Researcher: A helix glutamate of bacterial arsenate reductase meets two phenylalanines and an asparagine of our starting nanobody.

The target is: MSVTLYHNPACGTSRNVLAMIRAAGIEPVVVEYLKTPPTRAELDGLAARLVVPVRDLLRVRGTPYAELGLDDPALTDGQILDAIAAHPVLLNRPVVMTDQAARPCRPKEILFEILPQARPATP

The nanobody is: EVQLVESGGGVVQPGGSLRLSCAASGFTLSLYNMYWYRQAAGIERELIASITMFGRTKYVDSVKGRFTISRDNSENTMYLQMNSLRAEDTGLYYCAKEEFYYDIELDNFSKNLYWGQGTLVTVSS

Predicted complex (target, then binder):
Amino acid sequence: MSVTLYHNPACGTSRNVLAMIRAAGIEPVVVEYLKTPPTRAELDGLAARLVVPVRDLLRVRGTPYAELGLDDPALTDGQILDAIAAHPVLLNRPVVMTDQAARPCRPKEILFEILPQARPATP
Amino acid sequence: EVQLVESGGGVVQPGGSLRLSCAASGFTLSLYNMYWYRQAAGIERELIASITMFGRTKYVDSVKGRFTISRDNSENTMYLQMNSLRAEDTGLYYCAKEEFYYDIELDNFSKNLYWGQGTLVTVSS
């Protein structure tokens, strides 16, 4: 099983999701996307696994989302991915990708939808 | 190295036309918001036209209908077509690239403009 985490260590949700993956006995490939930005080709691979719209990859608060005009609903998936490749801060974090599925995991419990083994035992 | 080189300025009579060019190097022009500014003597630089990374254009009222911003992605070049020129259009014309700097520790961004050197447009009879 392969798990990749697009991670921002300054983000509490991102740190929590990393801890949850590790608590399930999995060591993910951790991509600090602000230091090692994903290429457009890597973003295409992520998009192919997404179980949500590509637009859900966009982070609004604290980014140049509005300045870049990304609120336009007519933008294509390709245009959105081009923007993320050029401006990595736009990537909503954390994003978790397995071999079969990917999505942003905000709130952290969304992780369980694509990685059920991370779900804690119910008392 | 990011560079912006404006050209196409000159002396023209009122009612005439000029086409300015902004040749970009060191970055892909179409992935950024780009601007034309102008500066008359003794005045602050004035934004006159913009084009977003997605090709959307905006103009200030004083140039609407007379000026057209465009770009050619294969040449990595932005243009300003200026028609029906008036004496008040005289000034130094700059292209500018929007830059975003992300502070990872503050988890926030700031913006700035990278400026070209400018090209002079003189409208006089």
């Amino acid at each position: 099983m392969s798990v990749t985490l697009y991670h921002n260590p300054a983000c509490g949700t991102s740190r929590n999701v990393l801890a949850m993956i590790r608590a399930a006995g999995i060591e993910p490939v951790v991509v600090e996307y602000l230091k090692t930005p994903p290429t457009r080709a890597e973003l295409d691979g992520l998009a192919a696994r997404l179980v949500v719209p590509v637009r859900d990859l966009l982070r609004v608060r604290g980014t140049p989302y509005a300045e870049l005009g990304l609120d336009d609903p007519a933008l294509t998936d390709g245009q959105i991915l081009d923007a993320i490749a050029a401006h990595p801060v736009l990537l909503n974090r954390p994003v978790v990708m397995t071999d079969q599925a990917a999505r942003p995991c905000r709130p952290k419990e969304i992780l369980f939808e694509i990685l059920p083994q991370a779900r804690p035992a119910t008392p | 190295e990011v560079q912006l080189v404006e050209s196409g300025g000159g002396v023209v009579q009122p009612g005439g036309s000029l086409r300015l060019s902004c040749a970009a190097s060191g970055f892909t022009l179409s992935l950024y918001n780009m601007y034309w500014y102008r500066q008359a003597a003794g005045i602050e630089r004035e934004l006159i036209a913009s084009i977003t990374m997605f090709g959307r254009t905006k103009y200030v009222d004083s140039v609407k209908g007379r000026f057209t911003i465009s770009r050619d992605n294969s040449e990595n070049t932005m243009y300003l077509q200026m028609n029906s020129l008036r004496a008040e259009d005289t000034g130094l014309y700059y292209c500018a690239k929007e830059e975003f700097y992300y502070d990872i520790e503050l988890d926030n961004f700031s913006k700035n403009l990278y400026w070209g050197q400018g090209t002079l447009v003189t409208v006089s009879s």

Modeller: That is target Glu67, against binder Phe100, Phe109 and Asn33. Numbering is sequential along each chain, not an antibody scheme. All structures and binding outcomes here are computed, not measured.

Researcher: Does R56Q/Y102F/D107E/K111A make it a weaker binder?

Modeller: Yes, it is predicted weaker. Binder Gln56 trades a salt bridge with target Asp72 for a hydrogen bond, and Ala111 loses a faint touch on target Glu67. Binder Phe102 and Glu107 preserve the old contacts, the latter adding target Asn8 and Ala10. No single swap can be blamed.

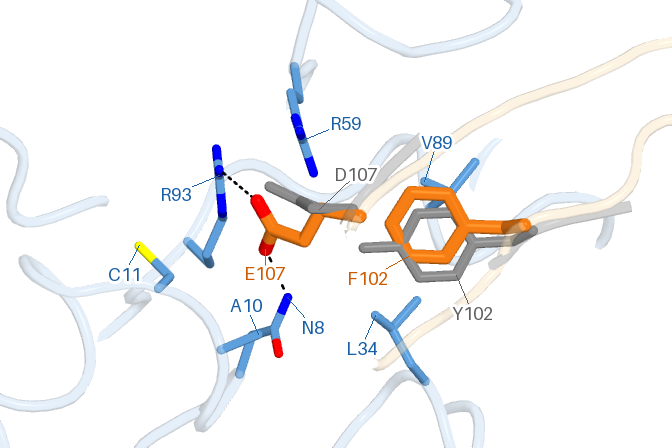
D107E and Y102F are shown with target Leu34, Arg59, Val89 and Arg93, with old side chains gray, new ones orange and target residues blue. Each close-up shows one of several predicted models, with close polar atoms joined by dashes; the text follows the consensus of the predictions, so the two can differ.

Researcher: Does Y32S/R56N/Y102V/D107Y hold on as well as the starting sequence?

Modeller: No, its modelled hold is poorer. The three smaller side chains let go of target His87, Asp72 and Leu34, respectively. Binder Tyr107 reaches target Ala10 and Cys11 but, being uncharged, cannot form salt bridges with target Arg59 and Arg93.

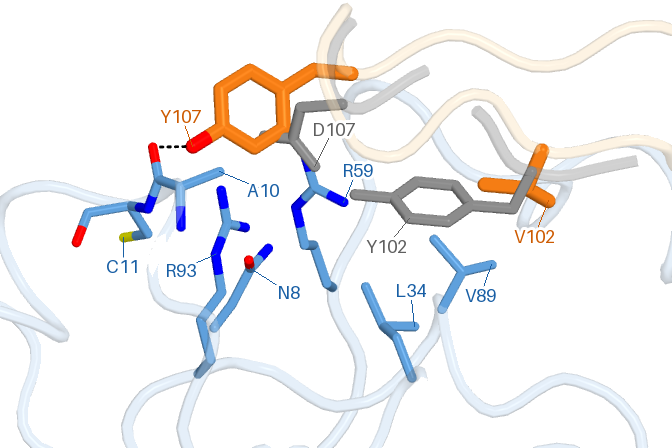
D107Y and Y102V are shown with target Ala10, Arg59, Val89 and Arg93.

Researcher: Would R56K help or hurt?

Modeller: Neither, really, in the prediction. The CDR2 lysine only grazes target Asp72, suggesting that arginine's salt bridge there contributes little.

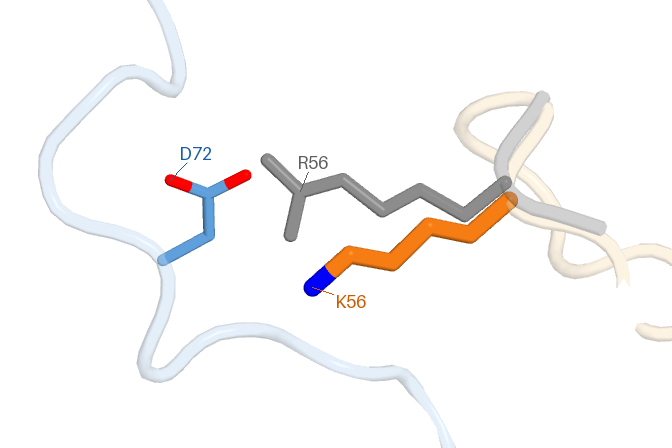
R56K is shown with target Asp72.

Researcher: Does T52F leave binding intact?

Modeller: Yes, and predicted binding improves, making this the parent sequence. The binder's threonine has no stable contact, while phenylalanine just brushes target Glu67, and binder Arg56 loses its bridge to target Asp72. These contacts don't explain the gain.

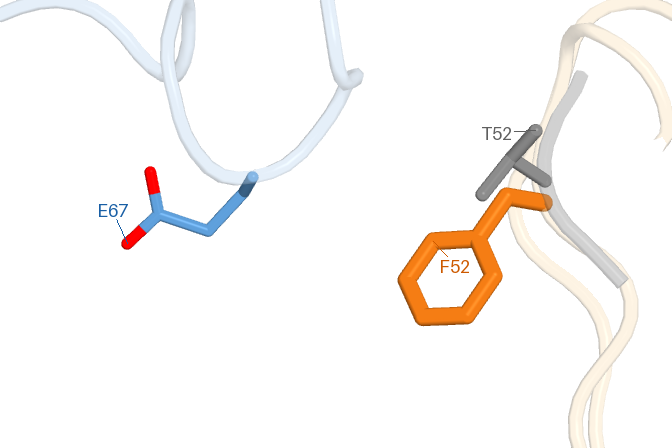
T52F is shown with target Glu67.

Researcher: Is M53L/F54M/F109L/K111H weaker than that parent?

Modeller: Yes, much weaker, as modelled. Binder Leu53 loses target Asp82 and Ala83, and Met54 exchanges target Leu68, Leu70 and Gln79 for Gly69 and Asp72. In CDR3, Leu109 and His111 both leave target Glu67. Losing two broad aromatic faces may loosen the packing.

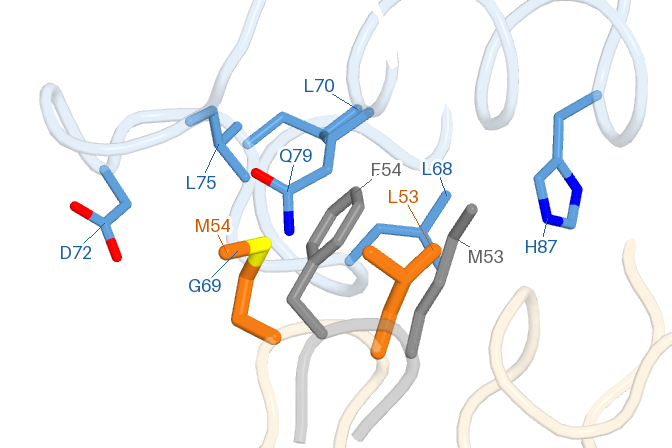
F54M and M53L are shown with target Leu68, Leu70, Leu75 and Gln79.

Researcher: Does F52T/F54V/F100S/Y102R still hold on as well?

Modeller: No, it is expected to hold far less well. Binder Val54 keeps only Leu75 of three target leucines, Ser100 gives up target Pro64, Glu67, Leu68 and His87, and Arg102 finds no lasting partner. Binder Thr52 merely skims the surface. The nanobody shifts, plausibly because four rings disappear together.

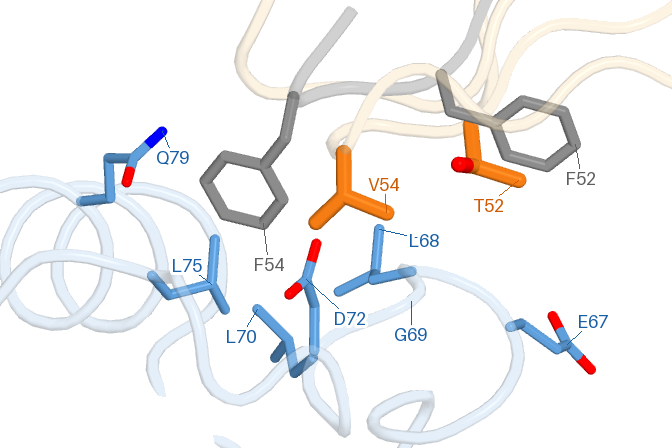
F54V and F52T are shown with target Glu67, Leu68, Leu70 and Leu75.

Researcher: Would L31I/M53L/Y102L/D107E help or hurt the interaction?

Modeller: Hurt, badly, by prediction. The parent's residues span all three CDRs, meeting target Ala86, Leu68, Val89 and Arg59, among others. The variant cannot be placed reliably, so its contacts offer no explanation.

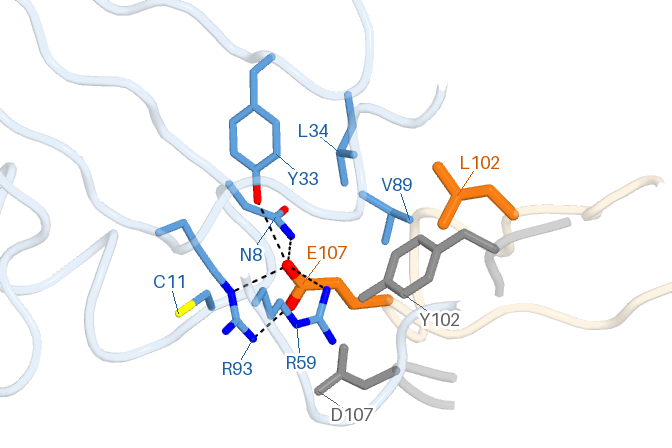
D107E and Y102L are shown with target Leu34, Arg59, Val89 and Arg93.

Researcher: Does N108L leave binding intact?

Modeller: No, it impairs computed binding. The CDR3 asparagine lightly touches target Gly62, whereas leucine settles on nothing. Binder Ile104 moves from target Ala10 to Leu34, and binder Lys111 gains a salt bridge to target Glu67, leaving the cause unclear.

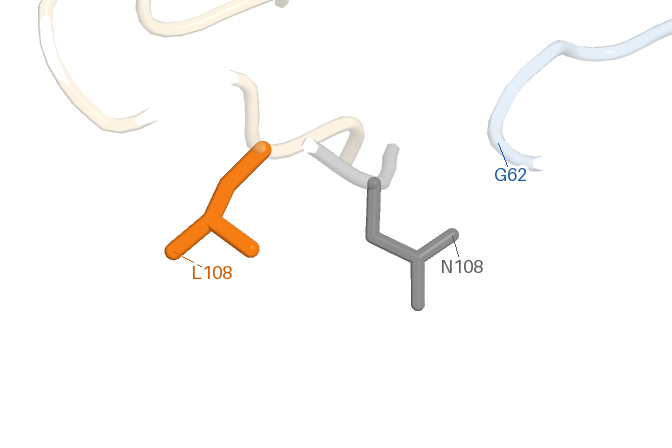
N108L is shown with target Gly62.

Researcher: Does F54A/Y102F/N108Y/F109W weaken the binder?

Modeller: Yes, greatly, in the prediction. Binder Ala54 loses target Leu68, Leu70 and Gln79, while Tyr108 and Trp109 both miss target Gly62. Binder Phe102 keeps tyrosine's partners. A methyl group probably covers the leucine patch poorly, though that swap isn't isolated.

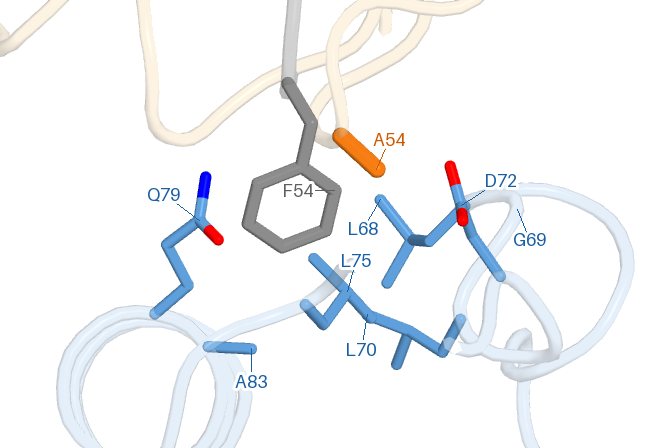
F54A is shown with target Leu68, Leu70, Leu75 and Gln79.

Researcher: Does L31D/N33T/E105F/S110E hold on as well as before?

Modeller: Yes, and even better as modelled, so it becomes the parent sequence. In CDR1, Asp31 and Thr33 preserve the hydrogen bonds to target His87 and Glu67. Binder Phe105 now grazes target Ala10, and Glu110 stays unengaged. Binder Phe52 settles against target Glu67, Leu68 and Gly69, which may explain the shared gain.

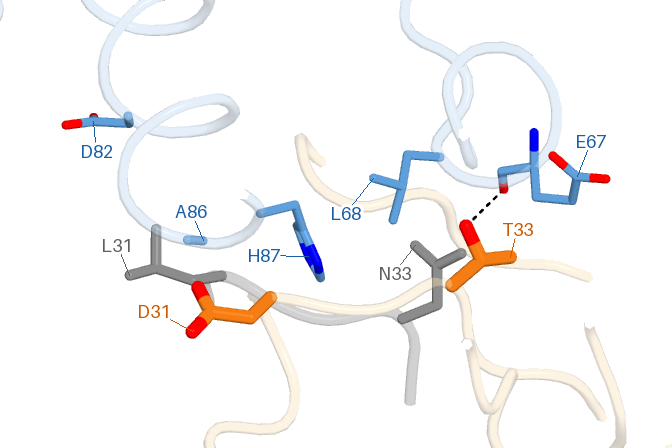
L31D and N33T are shown with target Glu67, Ala86 and His87.

Researcher: Would N108L help or hurt on this parent?

Modeller: Neither, by prediction, and it isn't kept. Both asparagine and leucine lack a stable target contact here.

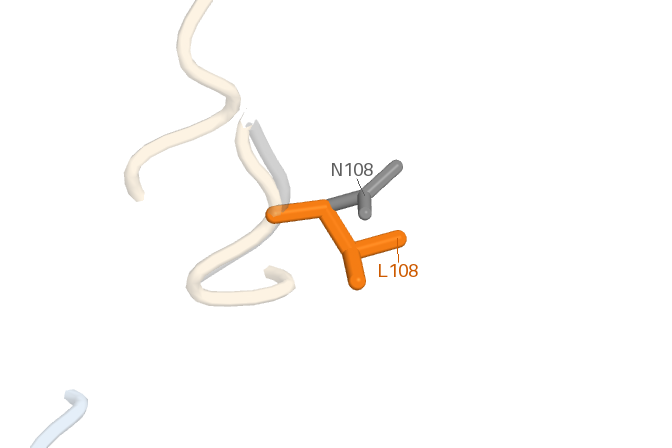
N108L is shown with no target residue near enough to draw.

Researcher: Does D31N/T33N/F52L/K111E leave binding intact?

Modeller: No, predicted binding falls sharply. The CDR1 hydrogen bonds survive, but binder Leu52 only brushes target Glu67, where the ring covers three residues. Binder Glu111 loses lysine's salt bridge to that glutamate and may repel it. Both losses could contribute.

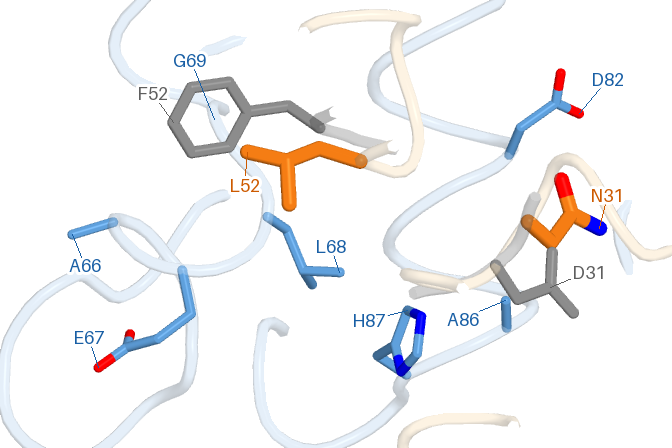
D31N and F52L are shown with target Glu67, Leu68, Gly69 and His87.

Researcher: Does D107E alone make a weaker binder?

Modeller: Not weaker, just equivalent as computed, so the parent stays. The longer CDR3 acid keeps the bridge to target Arg93 and loses Arg59, perhaps compensating through target Asn8 and Cys11.

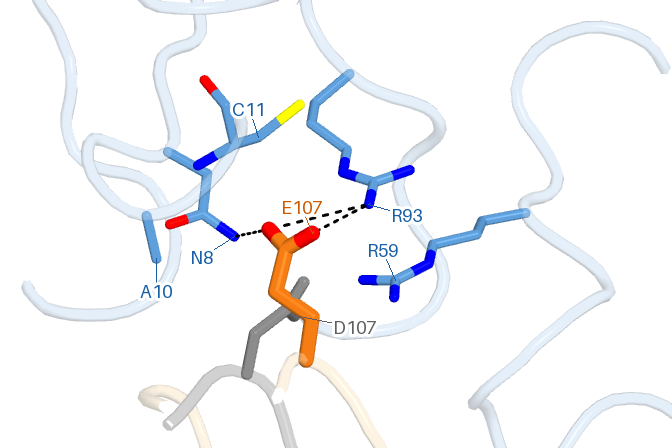
D107E is shown with target Asn8, Cys11, Arg59 and Arg93.

Researcher: Does E98L/L106D/D107E/N108L still hold on as well?

Modeller: Yes, it is predicted to hold better, and becomes the parent sequence. Two idle binder positions engage: Asp106 hydrogen-bonds to target Asn8 and, through its backbone, target Arg59, while Leu108 pairs backbones with target Gly62 and rests on Thr63. Binder Glu107 bridges both target arginines. Binder Leu98 still meets target Glu67, possibly relieving repulsion between acids. The credit belongs to the set.

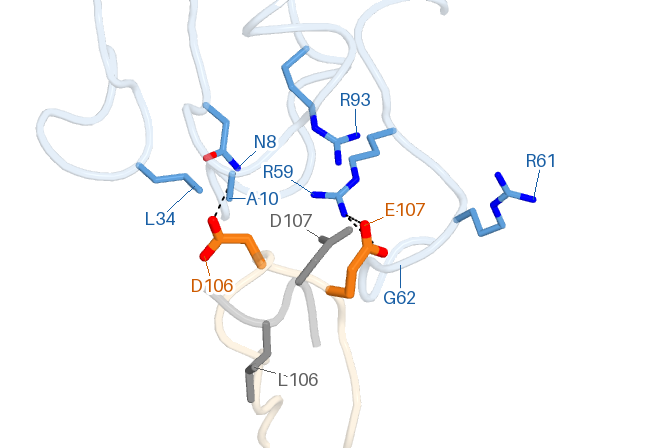
D107E and L106D are shown with target Asn8, Leu34, Arg59 and Arg93, the old binder overlaid on the new pose.

Researcher: Would Y32W/F52Y/F54L/R56W help or hurt?

Modeller: Hurt, in the model. Binder Trp32 and Tyr52 retain the old partners, but Leu54 falls short of target Asp82 and Ala83. Binder Trp56 replaces a salt bridge to target Asp71 with contacts at Gly69, and binder Met53 loses its backbone bond to target Leu68. Any of these losses might matter.

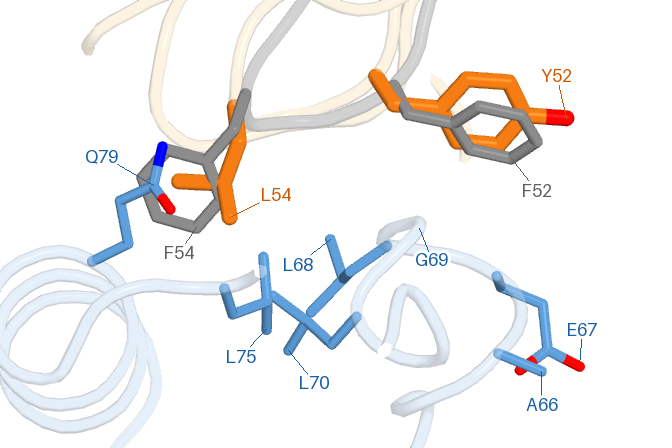
F54L and F52Y are shown with target Glu67, Leu70, Leu75 and Gln79.

Researcher: Does F54Y/Y102F/I104Y/E107Q leave binding intact?

Modeller: No, expected binding suffers. Binder Tyr54 loses target Asp82 and Ala83, and neutral Gln107 forfeits the bridges to target Arg59 and Arg93. Contacts at binder positions 102 and 104 are unchanged, so the added hydroxyl at 54 and the missing charge seem likelier causes.

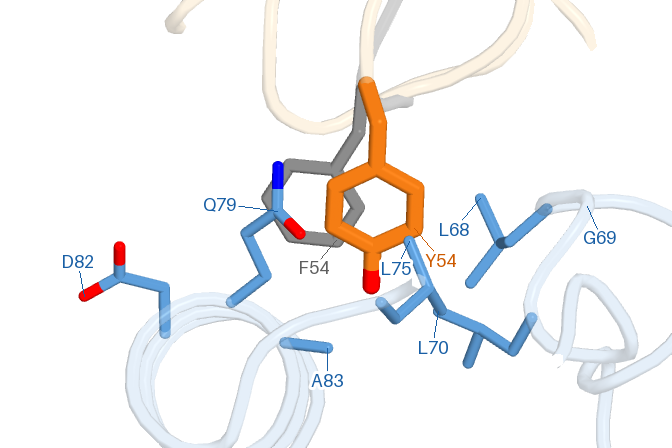
F54Y is shown with target Leu70, Leu75, Asp82 and Ala83.

Researcher: Which design is best overall?

Modeller: The one combining T52F, L31D/N33T/E105F/S110E and E98L/L106D/D107E/N108L. It is predicted to bind far better than the start, with a confidently modelled interface.

Its sequence is: EVQLVESGGGVVQPGGSLRLSCAASGFTLSDYTMYWYRQAAGIERELIASIFMFGRTKYVDSVKGRFTISRDNSENTMYLQMNSLRAEDTGLYYCAKLEFYYDIFDELFEKNLYWGQGTLVTVSS

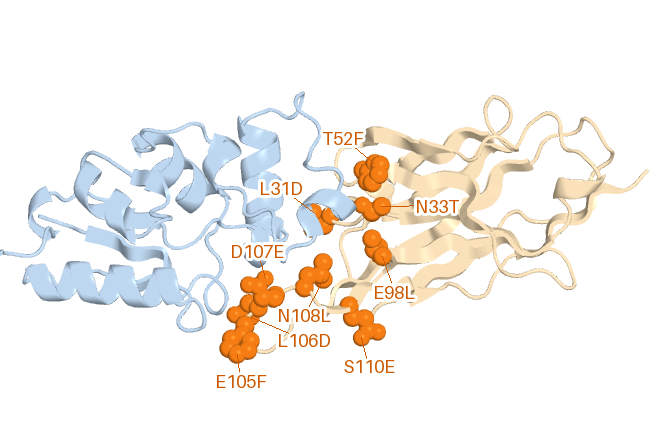
The whole complex shows the target in pale blue and the binder in pale orange, with side chains changed from the start as orange spheres.

Researcher: What does this target want from a binder?

Modeller: The predictions favor aromatic and hydrophobic cover: binder Phe54 on target Leu70 and Leu75, binder Phe52, Met53 and Phe100 around target Leu68, and binder Tyr102 on target Val89. They also favor complementary charge, with either acid at binder 107 facing target Arg59 and Arg93, and binder Lys111 facing target Glu67. Binder Asp106 and Leu108 add hydrogen bonds in combination, although that leucine alone brings no gain. At binder 31 and 33, hydrogen bonds involving backbone survive different side chains.

The predictions argue against replacing Phe54, stripping interface rings, or removing the charge at 107 or 111, though each warning comes from variants carrying several swaps.